# Mutating a minibinder against a DUF4397 protein, step by step

The target was a DUF4397 domain-containing protein from Eubacteriales: MRQWNDKYSLVRILHAIPEGESVDIFLNDVPFFNDLSFTNFSPYVYVPEGDYRITVYVTNTKENPIIDQDISVSVNDILTIALILDEDKAELLFIEEDTEIASGQNAKVRAIHLAPVSPTVNILADGEVLFSNVSYKDITEYKEVEPKVYRVDLEVAENNKLIRSNQITINENRIYSFYALGNVPNVQIIQSLDGVTFMI

The starting design was an 87-residue minibinder: MFKNLTEERLKLIIEVADKVLDDYGLDDVESKPNILFPKISDDTGELYFNVLVFYYPDPEDKDDARYILFSVYFNDDGAYAVVDKVN

At the site, the binder's first helix lay against target Arg2, Trp4, Asp6 and Tyr8, while its first strand paired with the backbone of target Tyr46. Its N-terminal loop reached target Phe198 through Ile200, and binder Phe54 rested on target Val30.

All structures and effects on binding here were computed, so they are plausible estimates, not measurements. Each step was compared with the baseline, the best design up to that point.

## Step 1: Glu30Gly+Leu36Tyr

For Glu30Gly+Leu36Tyr, predicted binding was steady. In the binder's first strand, Tyr36 gained packing against target Val45 and a hydrogen bond to the backbone of target Phe32, but loop position 30 lost its backbone hydrogen bond to target Trp4. Gains and losses may have cancelled, and neither mutation was kept.

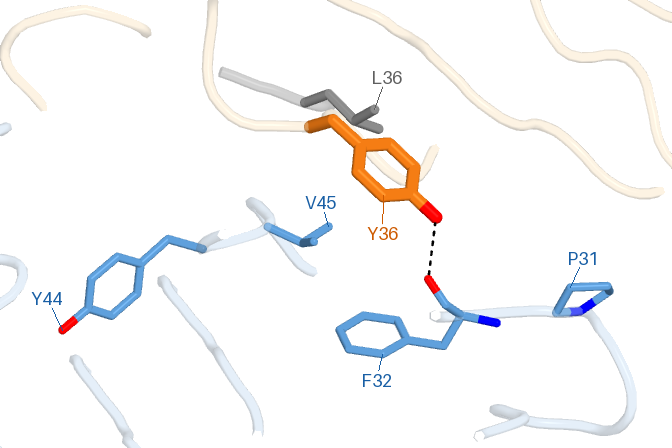
Leu36Tyr beside target Phe32 and Val45, with the old side chain gray, the new one orange and target residues blue. Each close-up shows one of several predicted models, with close polar atoms joined by dashes; the text goes by what most predictions agree on, which may be fewer bonds.

## Step 2: Tyr56Asn

Relative to the baseline, Tyr56Asn did not alter the modelled association. The loop tyrosine had leaned on target Asp29, whereas asparagine found no lasting partner. That contact apparently mattered little, and the baseline stood.

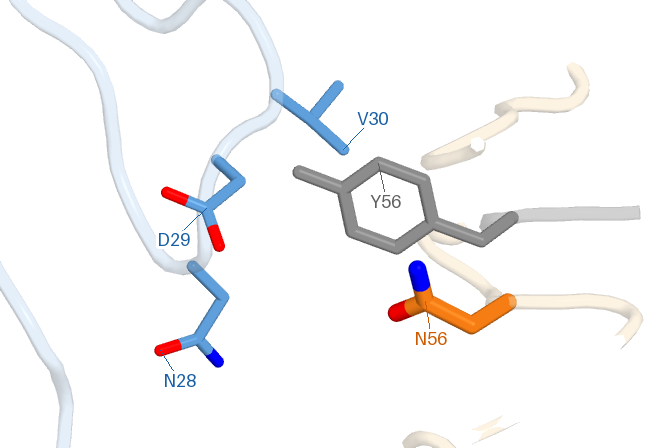
Tyr56Asn with target Asn28, Asp29 and Val30.

## Step 3: Leu10Tyr

Predicted binding with Leu10Tyr worsened. Leu10, in the binder's first helix, had nestled against target Asp6 and Tyr8. The variant could not be placed reliably on the target, so crowding by the larger ring was only a possible explanation. Leucine stayed.

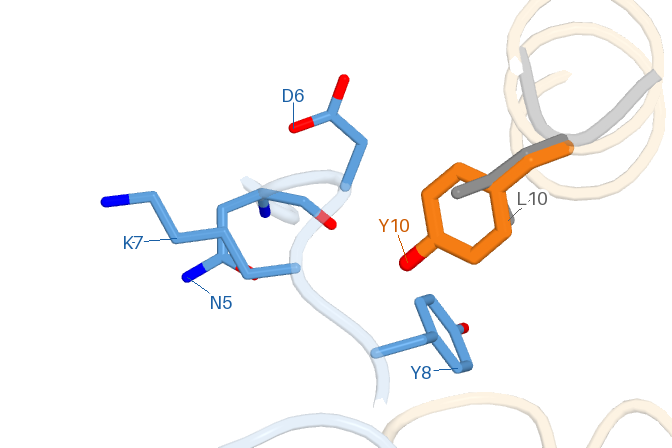
Leu10Tyr overlaid on the baseline's pose, near target Asp6 and Tyr8.

## Step 4: Met1Leu

With Met1Leu, the binder was expected to bind just as strongly. Its first residue had only grazed target Met199, and leucine merely brushed that residue and target Asp6. Such a peripheral position seemed to offer little surface to bury, and the mutation was dropped.

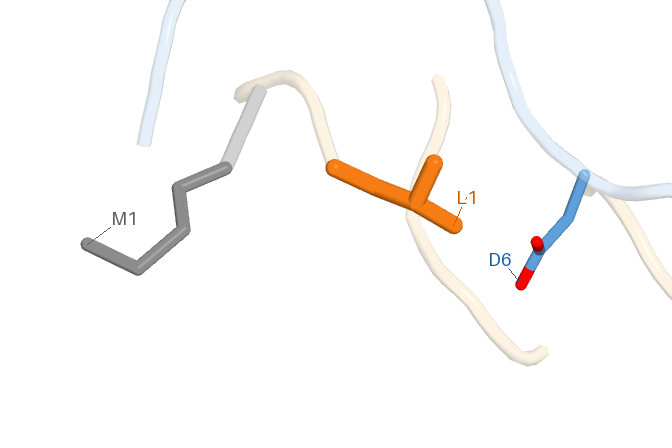
Met1Leu near target Asp6.

## Step 5: Ile14Asp+Pro33Ala

For Ile14Asp+Pro33Ala, computed binding was lower. Ile14 in the binder's helix and Pro33 in its first strand had both pressed against target Trp4, and the variant yielded no trustworthy complex. Putting a charge beside that ring and target Asp6 may have been costly, but the two mutations' effects could not be separated. Both were discarded.

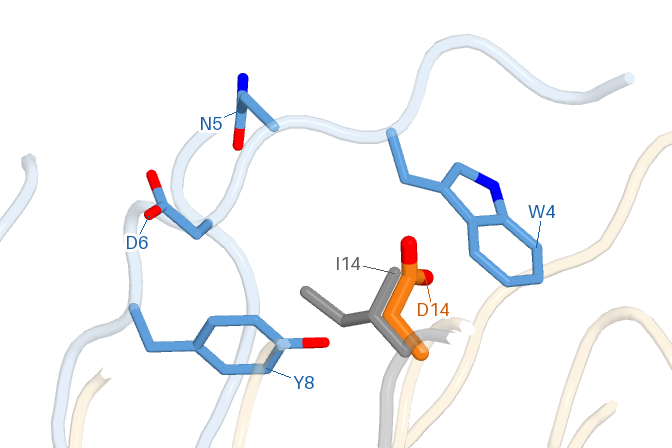
Ile14Asp overlaid on the baseline's pose, near target Trp4, Asp6 and Tyr8.

## Step 6: Asn34Leu

Relative to the baseline, Asn34Leu greatly strengthened the predicted association. In the binder's first strand, asparagine had only skimmed target Val45 through Pro48, whereas leucine settled against target Leu27, Val47 and Pro48. This hydrophobic patch probably suited leucine better than an amide, which is costly to bury without hydrogen bonds. Binder Asp63 also gained a salt bridge to target Arg53. The variant became the baseline.

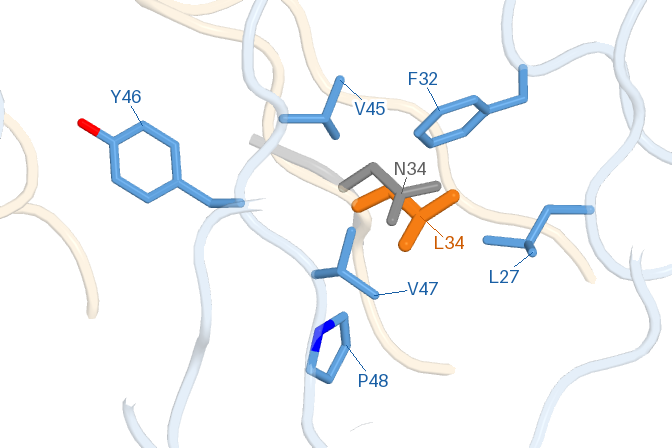
Asn34Leu among target Leu27, Val47 and Pro48.

## Step 7: Pro33Phe

Modelled binding with Pro33Phe held. Phenylalanine reproduced the strand proline's packing against target Trp4 and its backbone hydrogen bond to target Tyr8. The larger ring found no additional partner, and the baseline was unchanged.

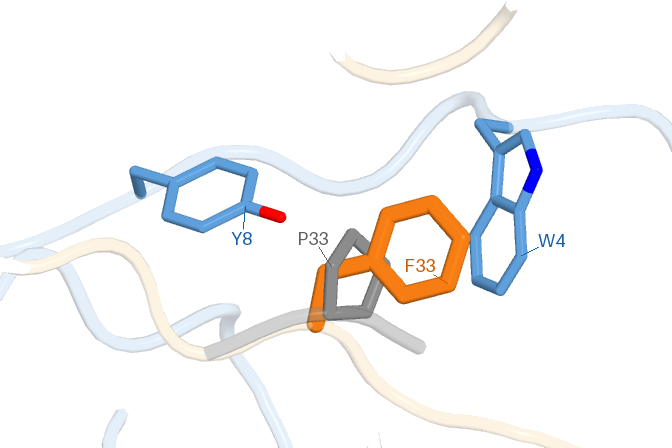
Pro33Phe beside target Trp4 and Tyr8.

## Step 8: Asp63Pro

With Asp63Pro, the binder was predicted to bind about as strongly. Proline removed this loop's salt bridge to target Arg53, but also a negative charge close to target Asp29. Lost attraction and relieved repulsion may have balanced. Aspartate remained.

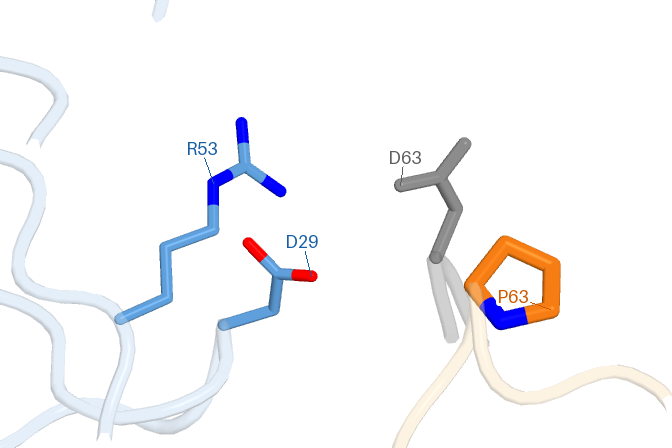
Asp63Pro with target Asp29 and Arg53.

## Step 9: Asn4Trp

For Asn4Trp, expected binding was unchanged. Like asparagine, tryptophan in the binder's N-terminal loop made only glancing contact with target Tyr46 and Phe198. A large hydrophobic side chain generally adds little unless it is buried, and this one was not retained.

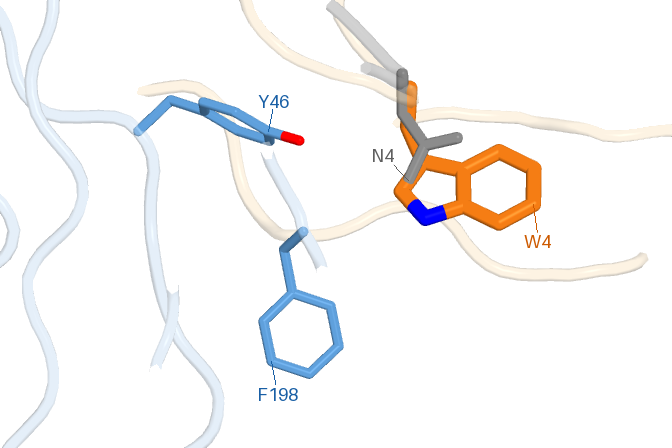
Asn4Trp near target Tyr46 and Phe198.

## Step 10: Phe54Ile

Compared with the baseline, Phe54Ile strengthened the computed association. Both side chains, on the binder's second strand, lay against target Asn28 and Val30, so their own contacts did not explain the gain. Isoleucine's preference for strands may have helped, as might new hydrogen bonds from binder Asp18 to target Trp4 and binder Tyr56 to target Asn28. The mutation joined Asn34Leu in the baseline.

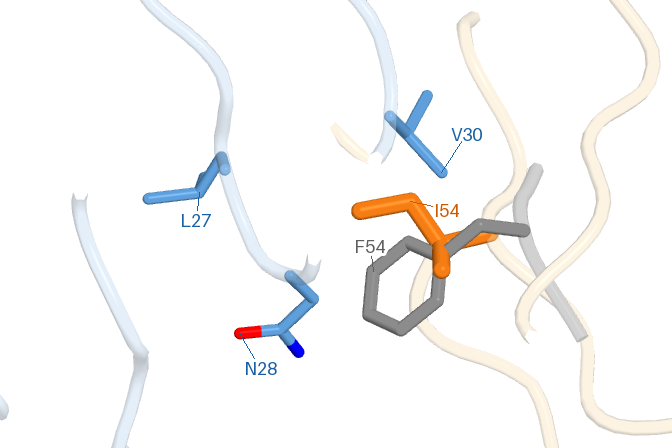
Phe54Ile beside target Leu27, Asn28 and Val30.

## Step 11: Lys32Ala

Predicted binding with Lys32Ala improved. Lysine, in the binder's first strand, had rested on target Tyr52, while alanine sat against target Trp4 and Pro48. A methyl group perhaps fitted those rings more easily than a long, charged chain. Binder Val29 also gained a backbone hydrogen bond to target Trp4. Alanine was carried forward.

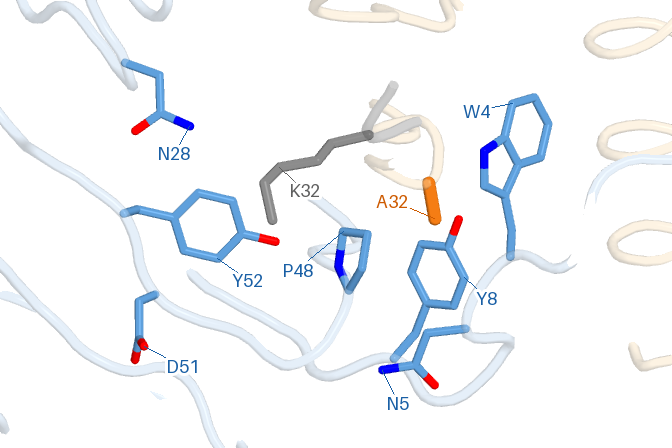
Lys32Ala among target Trp4, Pro48 and Tyr52.

## Step 12: Tyr67Trp

With Tyr67Trp, the binder was expected to bind less strongly. From the third strand, tyrosine had covered target Val30 and Pro31, but tryptophan reached only Val30. Aromatic rings stack well on proline, and losing that contact may have outweighed a new salt bridge between binder Asp27 and target Arg2. Tyrosine stayed.

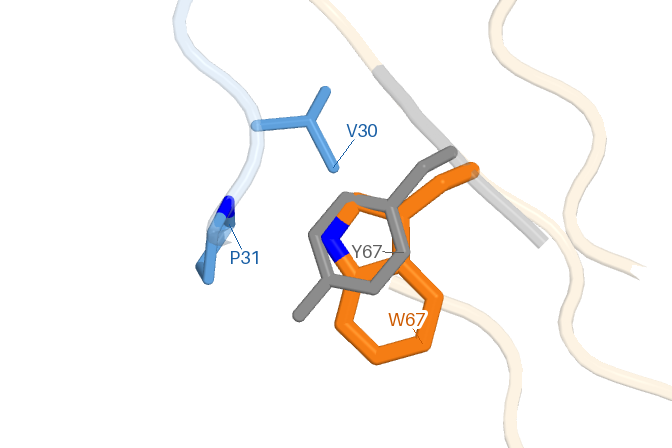
Tyr67Trp beside target Val30 and Pro31.

## Step 13: Asp18Ala

For Asp18Ala, modelled binding was steady. This helix position lost its salt bridge to target Arg2, but alanine packed against that arginine and preserved a backbone hydrogen bond to it. The charge may have been dispensable because binder Asp22 also paired with target Arg2. The mutation was not adopted.

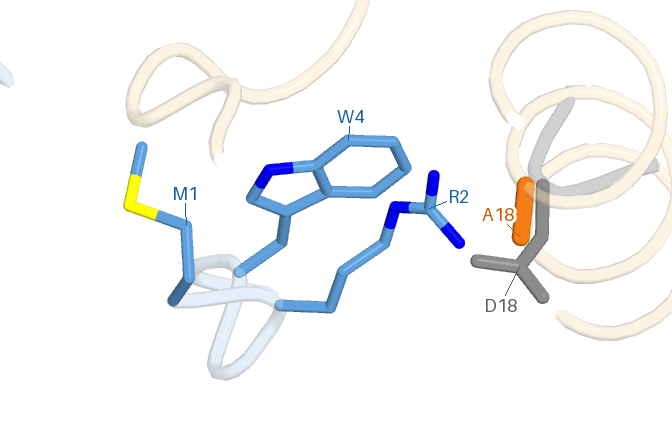
Asp18Ala with target Met1, Arg2 and Trp4.

## Step 14: Lys3Val+Pro33Phe

Relative to the baseline, Lys3Val+Pro33Phe greatly strengthened the predicted association. In the N-terminal loop, valine kept lysine's backbone hydrogen bond to target Phe198 and its packing along target Phe198 through Ile200. Binder position 33, however, left target Trp4 and Tyr8 for Pro48 and Tyr52, natural partners for an aromatic ring.

The first strand appeared to have slid by one residue: binder Leu34 took over the proline's former contacts, and Leu36 replaced Ile35 in pairing with target Tyr46. Pro33Phe alone had been neutral on an earlier baseline and Lys3Val was never tried alone, so neither could take sole credit. Both were kept.

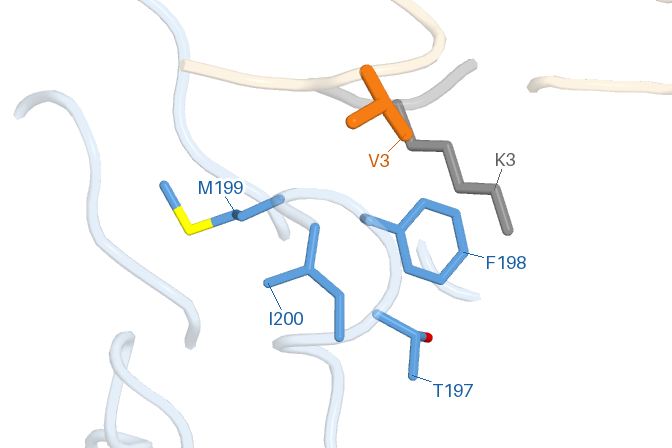
Lys3Val alongside target Phe198, Met199 and Ile200.

## Step 15: Leu52Val

Computed binding with Leu52Val held. The shorter side chain on the second strand nearly lost contact with target Val30, while binder Val53 gained packing against target Trp4, possibly compensating. Leucine remained.

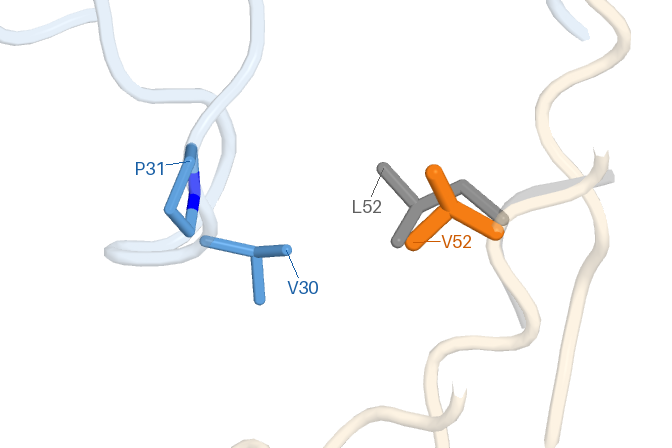
Leu52Val near target Val30 and Pro31.

## The resulting design

The best design overall carried Lys3Val+Lys32Ala+Pro33Phe+Asn34Leu+Phe54Ile and was predicted to bind far better than the start, with a confidently modelled interface.

Its sequence was: MFVNLTEERLKLIIEVADKVLDDYGLDDVESAFLILFPKISDDTGELYFNVLVIYYPDPEDKDDARYILFSVYFNDDGAYAVVDKVN

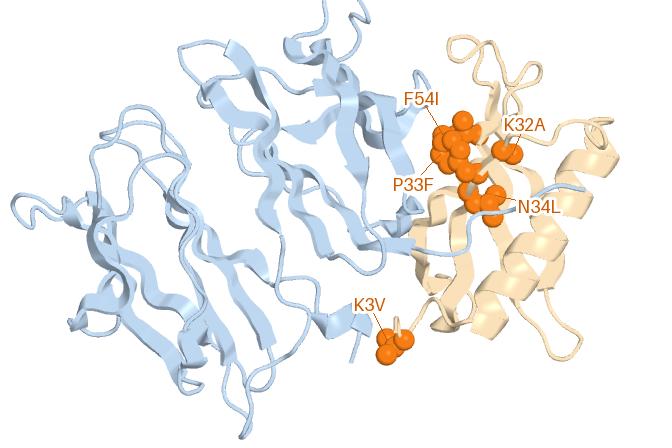
The final complex, with the target pale blue, the binder pale orange and side chains that differ from the start as orange spheres.

## What this target wants from a binder

The predictions favored a nonpolar first strand paired with the backbone of target Tyr46. In the final model, that meant a small residue at binder position 32 and leucine at 34, both against target Trp4, with an aromatic ring at 33 against target Pro48 and Tyr52. Binder Ile35 covered target Leu27 and Val47, while binder Phe37 met target Phe32, Phe33 and Val45.

Around that strand, the favored design set hydrophobic helix positions 14, 17 and 21 against target Trp4 and acidic side chains near target Arg2, although the acid at 18 was dispensable. Binder Phe2 and Val3 held the target's C-terminal end. Near target Val30, the predictions preferred isoleucine to phenylalanine at binder position 54, and tyrosine to tryptophan at 67.

The other changes to avoid, by these predictions, were tyrosine at binder position 10 and the pair Ile14Asp+Pro33Ala. Mutations at binder loop positions 1, 4, 56 and 63 made little difference. Overall, the models favored nonpolar side chains sized to the target's surface, and added bulk alone was no reliable gain.